Researcher: The target is an anti-sigma factor antagonist from Cyanophyceae.

Target sequence: MSTQILKIYQPATHLLSAADSDDLKGWVHASLQQGVHTLLLDLRNVLFMDSRGLALLLVAHKQAKKMGATLALCGVQEQVLMVLKLSNLHQLFPMYSSPEDYQTSVAS

Starting minibinder: SSPLSRYELDVAILAIVSKLIDEDLGPGADEKEAREFLRKLFEEYSKKHGNFSDEQIDEGVDFVFSLFN

Predicted starting complex, target first:
Amino acid sequence: MSTQILKIYQPATHLLSAADSDDLKGWVHASLQQGVHTLLLDLRNVLFMDSRGLALLLVAHKQAKKMGATLALCGVQEQVLMVLKLSNLHQLFPMYSSPEDYQTSVAS
Amino acid sequence: SSPLSRYELDVAILAIVSKLIDEDLGPGADEKEAREFLRKLFEEYSKKHGNFSDEQIDEGVDFVFSLFN
Repeated sequence: MSTQILKIYQPATHLLSAADSDDLKGWVHASLQQGVHTLLLDLRNVLFMDSRGLALLLVAHKQAKKMGATLALCGVQEQVLMVLKLSNLHQLFPMYSSPEDYQTSVAS
Repeated sequence: SSPLSRYELDVAILAIVSKLIDEDLGPGADEKEAREFLRKLFEEYSKKHGNFSDEQIDEGVDFVFSLFN
């Protein structure tokens, strides 16, 4: 059984916005070149996300899907979850409470 | 531009990106063609929802183009 390759990125920012585009795109592209099956975005430091931050996540999702990978989220806090749910976009992203929760769920 | 004007452009950006995701569309690899494709989407949105200035449309096109490239 092959081991699924997991890459985890934890933005340090409290606001996920357009300013995070270069770092997030760089991480996504580098991870996909390594043959990752799951990109796990750990949002534990992110308190707020604006509309351009959401657009950034949507494009990252599309890029991962195009390469046969999944972009998953963890550590999603109240405002970020509210934005995803109100936009009806929360269904695009598998969500876990933590990286440990993700690893436990896939080990079963 | 005003805070409300920026909000309206941000809504347009999200709507256009969401449409691209839902329809499995994307700008092509050629920069000129990609920007022209995106501009048409913003112009269509502007007619329907908000009458954006050319400068606002340029900003939206630049931002969405940067997301894909």

Modeller: All structures and changes in binding discussed here are predictions, not measurements.

Researcher: What happens with Leu14→Phe in the binder's first helix, together with Phe63→Asn in its third?

Modeller: Predicted affinity falls sharply. In the parent sequence, Leu14 rests against the target's Leu54, and Phe63 against its Ala18 and Arg52. The variant has no reliable modelled placement, so its contacts are unknown. A bulky ring at 14 might fit poorly, and a small polar amide at 63 would cover less surface, but either change could be responsible. Neither is kept.

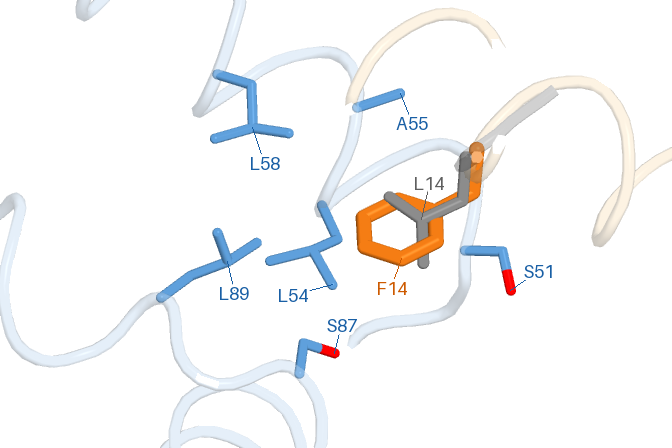
Close-up of Leu14→Phe near the target's Leu54, Ala55 and Leu58, with the old side chain gray, the new one orange and target residues blue. The close-ups each come from a single predicted structure, whose polar contacts are dashed; some don't hold up in repeat predictions, and the text doesn't count them.

Researcher: What about Gly26→Glu, in the binder's loop?

Modeller: This variant is predicted to bind far better and becomes the parent sequence. Gly26 has no stable contact with the target, whereas glutamate lies against the target's Lys66 and forms a salt bridge with it. Placing a negative charge within reach of that lysine probably explains much of the gain. Elsewhere, the binder's Leu20 gains a backbone hydrogen bond to the target's Lys62, and its Val17 loses contact with the target's Ala55.

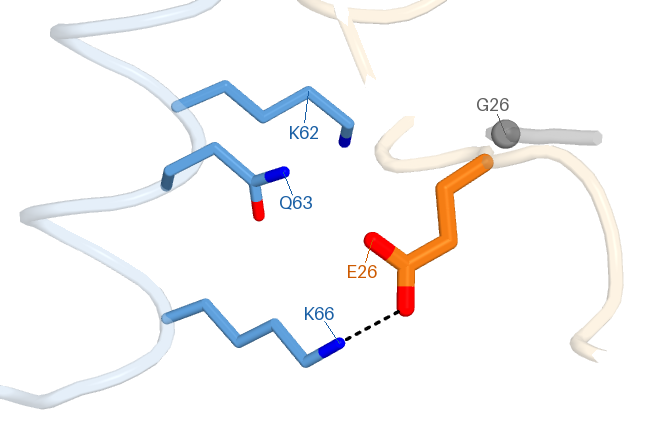
Close-up of Gly26→Glu with the target's Lys62, Gln63 and Lys66.

Researcher: How does Ile21→Leu, in the first helix, compare?

Modeller: It ranks about level with the parent sequence, so Ile21 stays. Isoleucine touches the target's Leu58 and Lys62, while leucine keeps Lys62 and trades Leu58 for His61. The two side chains are equally large and both hydrophobic, and the exchange of neighbours seems to be an even one.

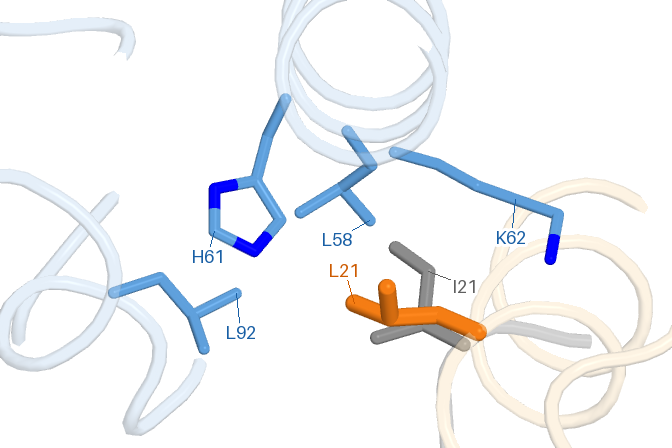
Close-up of Ile21→Leu with the target's Leu58, His61 and Lys62.

Researcher: And Asp10→Gly with Ile21→Val, both in that helix?

Modeller: Predicted affinity rises, and both changes enter the parent sequence. Asp10 lies against the target's Arg52 and forms a salt bridge with it, while glycine only grazes Ser51 and Arg52. Val21, though smaller than isoleucine, keeps the contacts with the target's Leu58 and Lys62.

Elsewhere, the binder's Arg6 gains a backbone hydrogen bond to Arg52, and its Val17 meets Ala55 again. Its Leu20 loses the bond to Lys62, and Glu26 lies less closely against Lys66 while keeping the salt bridge. Smaller side chains may let the helix settle differently, but neither change can be credited alone.

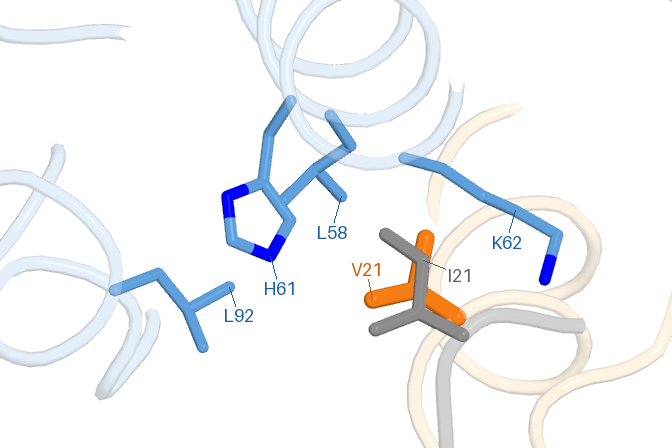
Close-up of Ile21→Val with the target's Leu58, His61 and Lys62.

Researcher: What does Ser18→Lys do, also in the first helix?

Modeller: Predicted affinity holds steady, and Ser18 is retained. Serine only brushes the target's Leu58 and Leu89, whereas the longer lysine lies against Leu89. Its hydrocarbon stem can suit a leucine, but its charge gains no partner, which may be why the added contact brings no advantage.

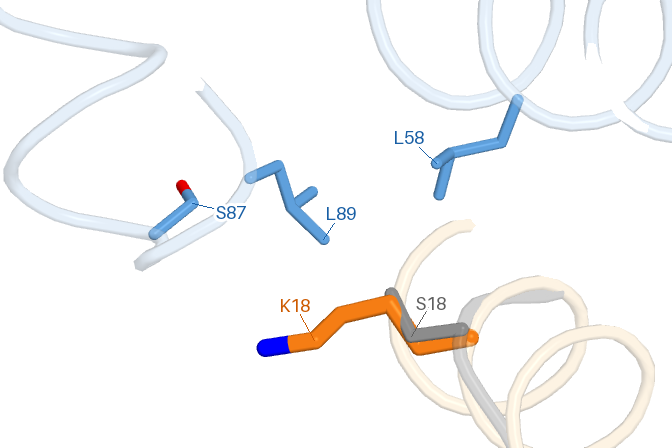
Close-up of Ser18→Lys with the target's Leu58, Ser87 and Leu89.

Researcher: Suppose we combine Arg6→Gln in the first helix with Glu55→Asp in the third?

Modeller: The ranking is essentially unchanged, and neither is adopted. Gln6 preserves the backbone hydrogen bond to the target's Arg52 and adds further hydrogen bonding to it. Neither acid at binder position 55 holds a contact with the target. The backbone bond evidently does not require arginine at 6, and the added bonding yields no net benefit in this pair.

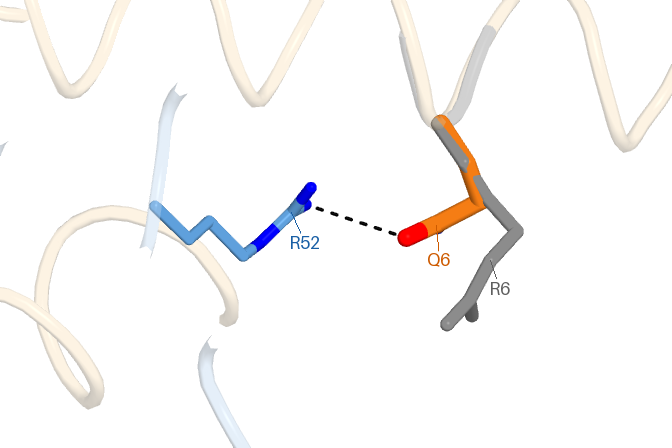
Close-up of Arg6→Gln with the target's Arg52.

Researcher: How does Leu14→Trp fare alongside Phe63→Ser?

Modeller: It is predicted to bind much worse, so both are discarded. In the current parent sequence, Leu14 nestles against the target's Ser51, Leu54 and Ala55. Tryptophan keeps Ser51 and Leu54 but reaches Ser87 instead of Ala55. Ser63 gives up phenylalanine's contact with the target's Ala18 and hardly reaches Arg52, and the binder's Arg6 loses its backbone bond to Arg52. An oversized ring at 14 and lost coverage at 63 are both plausible causes.

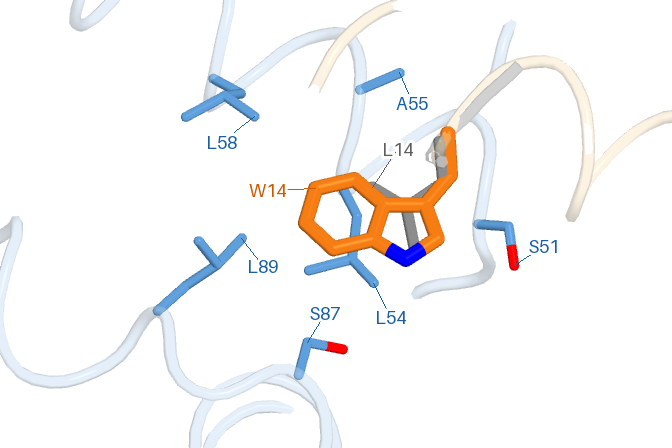
Close-up of Leu14→Trp with the target's Ser51, Leu54, Ala55 and Ser87.

Researcher: What about the neighbouring changes Ile13→Leu and Leu14→Ala?

Modeller: That variant ranks far lower and is set aside. Leu13 lies against the target's Arg52, as isoleucine does. Ala14 keeps only Ser51, losing the target's Leu54 and Ala55. The contacts point to position 14, where a methyl group probably leaves hydrophobic surface uncovered, though a cost from Leu13 cannot be excluded.

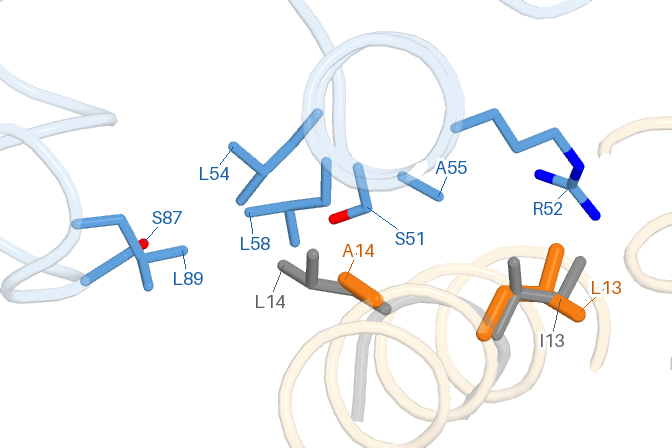
Close-up of Leu14→Ala and Ile13→Leu with the target's Ser51, Arg52, Leu54 and Ala55.

Researcher: And Leu20→Met in the first helix, with Phe68→Arg in the third?

Modeller: There is a large fall in predicted affinity, and the parent sequence stands. Either residue at 20 only skims the target's Lys62. Phe68 covers the target's Val59 and Lys62, but arginine leaves both and makes just a glancing contact with its Lys25. Replacing a hydrophobic ring with a positive charge near lysines is the likelier cause, although it is not tested alone.

The binder's Glu26 gains a salt bridge to Lys62 and its Phe63 reaches the target's Leu56. However, its Leu14 loses Ala55, and its Leu25 loses a backbone hydrogen bond to Lys62.

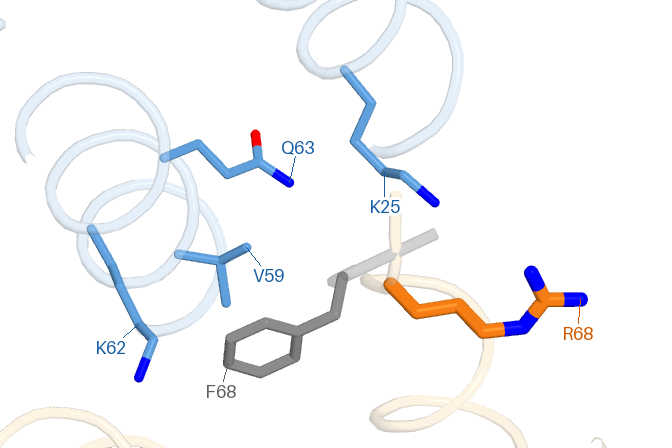
Close-up of Phe68→Arg with the target's Lys25, Val59 and Lys62.

Researcher: What comes of Leu25→Ile in the loop and Glu59→Asp in the third helix?

Modeller: The variant is predicted to bind about as well as the parent sequence, which remains in place. Leu25 makes a backbone hydrogen bond to the target's Lys62, while isoleucine is only marginally in contact. Glu59, salt-bridged to the target's Arg52 in the starting design, scarcely reaches it in this parent sequence, and the shorter aspartate has no lasting contact. Neither interaction appears essential.

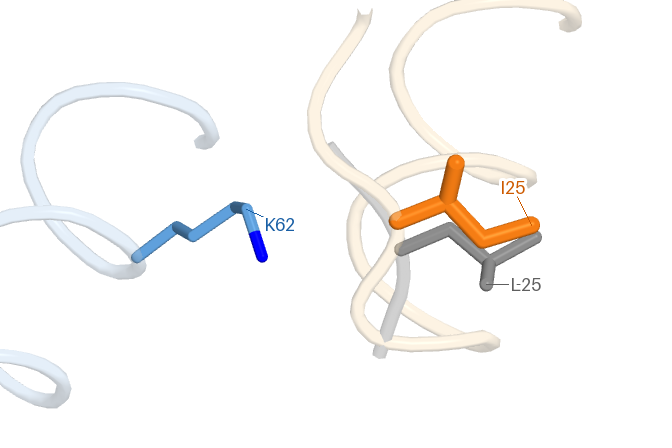
Close-up of Leu25→Ile with the target's Lys62.

Researcher: How about Leu14→Ile with Glu59→Tyr?

Modeller: Predicted affinity drops steeply, and neither is carried forward. Ile14 meets the same target residues as leucine, Ser51, Leu54 and Ala55, and Tyr59 turns a faint contact with Arg52 into a hydrogen bond. The losses lie elsewhere: the binder's Arg6 and Ile13 both let go of Arg52, and its Val17 leaves Ala55. Isoleucine's branching near the backbone could shift the helix, or tyrosine could draw Arg52 away from its other partners. This pair cannot distinguish the two.

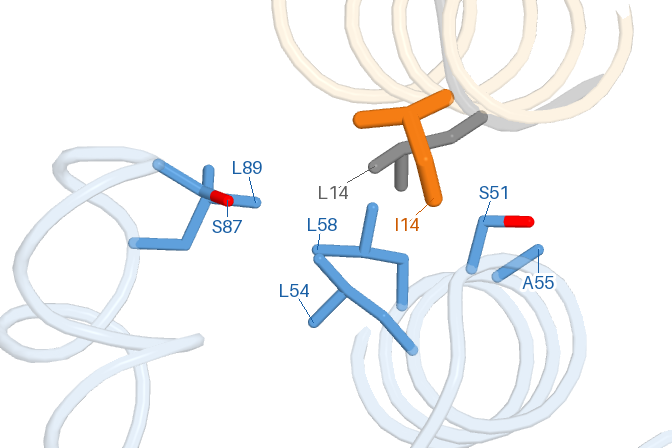
Close-up of Leu14→Ile with the target's Ser51, Leu54 and Ala55.

Researcher: What is the effect of Tyr7→Ile, early in the first helix?

Modeller: It ranks much the same, and Tyr7 stays. Neither side chain makes a persistent contact with the target, so exchanging an aromatic ring for a branched chain probably leaves the interface undisturbed.

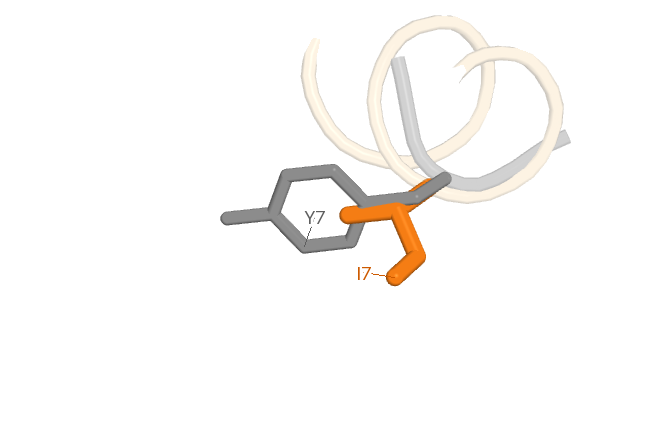
Close-up of Tyr7→Ile, with no target residue near enough to be drawn.

Researcher: And Leu67→Phe, in the third helix?

Modeller: This one is predicted to bind far worse, so Leu67 is kept. Leucine sits against the target's Ala55, Leu56 and Val59. Phenylalanine keeps Leu56 and Val59, loses Ala55, and spreads onto the target's Leu24, Lys25, Ala60 and Gln63. The binder's Glu26 also gains a salt bridge to Lys62. With only one change, the loss belongs to position 67. The wider contacts do not explain it directly, but the rigid ring may fit this hydrophobic patch less well than leucine.

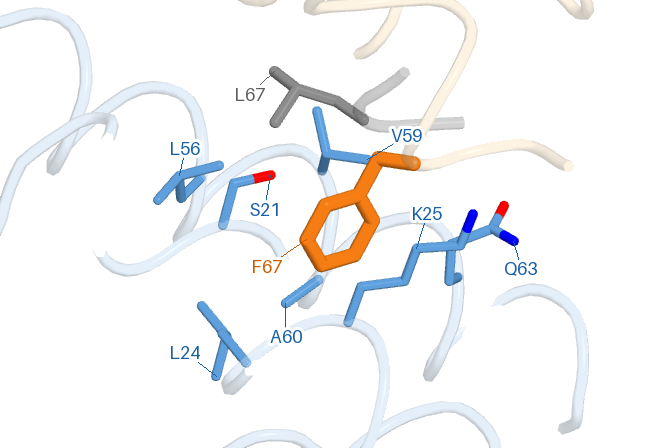
Close-up of Leu67→Phe with the target's Leu24, Lys25, Leu56, Val59, Ala60 and Gln63.

Researcher: What does Val11→Asn do in the first helix?

Modeller: Predicted affinity hardly moves, and the change is not adopted. Both residues just brush the target's Ser51, so this position seems peripheral enough to accept a polar group. The binder's Leu14 loses its contact with Ala55, without an evident penalty.

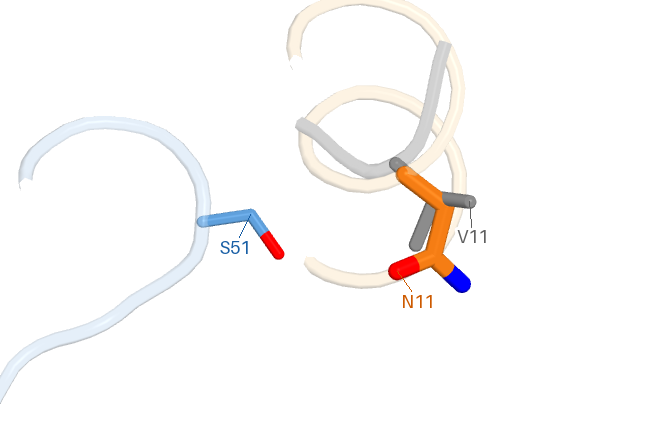
Close-up of Val11→Asn with the target's Ser51.

Researcher: What about Leu25→Ile by itself?

Modeller: It ranks on a par with the parent sequence, which keeps Leu25. The backbone hydrogen bond to the target's Lys62 again gives way to a faint contact. With no accompanying change to compensate, this strengthens the inference that the bond is dispensable.

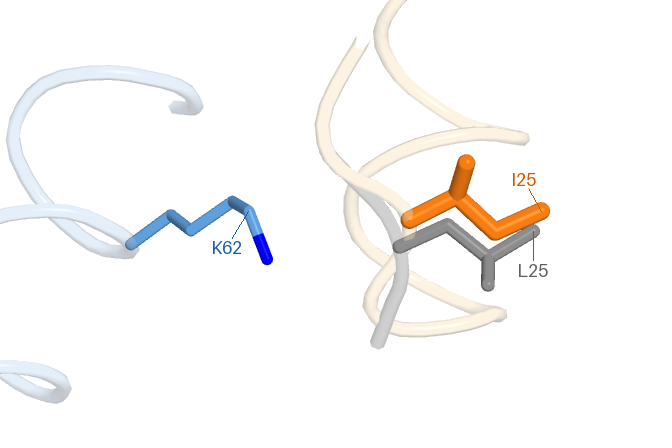
Close-up of Leu25→Ile on its own, with the target's Lys62.

Researcher: How do Leu14→Ala and Leu67→Gly behave together?

Modeller: The variant ranks much lower and is dropped. The parent sequence's leucines cover the target's Ser51, Leu54, Ala55, Leu56 and Val59 between them, but the variant has no dependable modelled position from which to read contacts. Removing hydrophobic bulk from both helices probably undermines the fit, and glycine may also loosen the third helix.

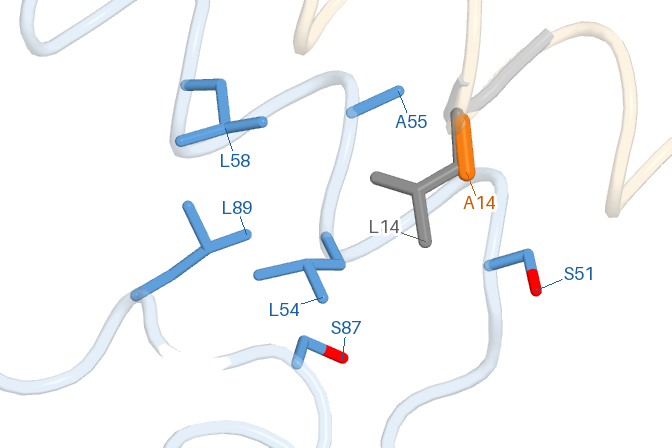
Close-up of Leu14→Ala, overlaid on the parent sequence's pose, with the target's Ser51, Leu54 and Ala55.

Researcher: And Glu26→Thr combined with Leu67→Phe?

Modeller: Predicted affinity falls a long way, and neither is kept. The arrangement of the complex is too uncertain to assign new contacts. Neutral threonine cannot reproduce Glu26's salt bridge to the target's Lys66, and phenylalanine replaces the leucine that fits against Ala55, Leu56 and Val59. Since Leu67→Phe alone ranks far lower, threonine's share is unknown.

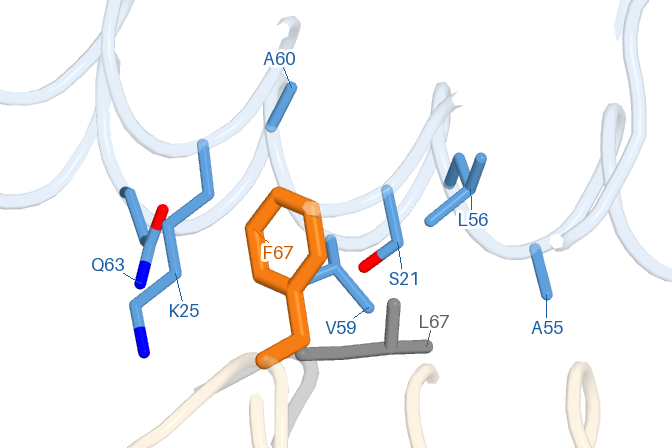
Close-up of Leu67→Phe with the target's Ala55, Leu56 and Val59.

Researcher: Which design ranks highest overall?

Modeller: The one carrying Asp10→Gly, Ile21→Val and Gly26→Glu. It is predicted to bind far better than the starting design, with a confidently modelled interface.

Its sequence is: SSPLSRYELGVAILAIVSKLVDEDLEPGADEKEAREFLRKLFEEYSKKHGNFSDEQIDEGVDFVFSLFN

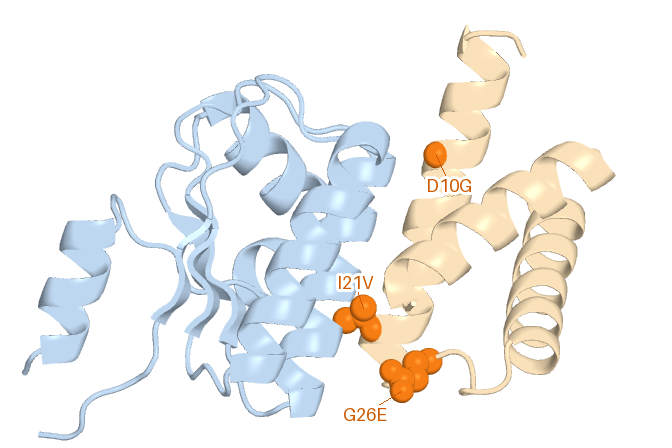
The whole final complex, with the target pale blue, the binder pale orange and side chains that differ from the start as orange spheres.

Researcher: So what does this target want from a binder?

Modeller: The predictions favor well-fitted hydrophobic side chains over the target's Leu54, Ala55, Leu56, Leu58 and Val59. The binder supplies Leu14, Val17 and Val21 from its first helix, and Leu67 and Phe68 from its third. Alongside them, the binder's Phe63 covers the target's Ala18 and Arg52, and its Ile13 also meets Arg52.

At the edge, the predictions favor acids facing the target's lysines, above all Glu26 opposite Lys66, with Asp24 opposite Lys62. Backbone hydrogen bonds link the binder's Arg6, Leu25 and Ser66 to the target's Arg52, Lys62 and Lys25, respectively. A salt bridge to Arg52 appears unnecessary, since Gly10 is favored when paired with Val21.

The clearest thing to avoid is phenylalanine at binder position 67. Replacing Leu14, putting small polar residues at 63, or putting arginine at 68 also accompanies large predicted losses, though always in paired changes. Binder positions 7, 11, 18 and 25 tolerate the substitutions tried, and extra contacts alone do not ensure better predicted binding.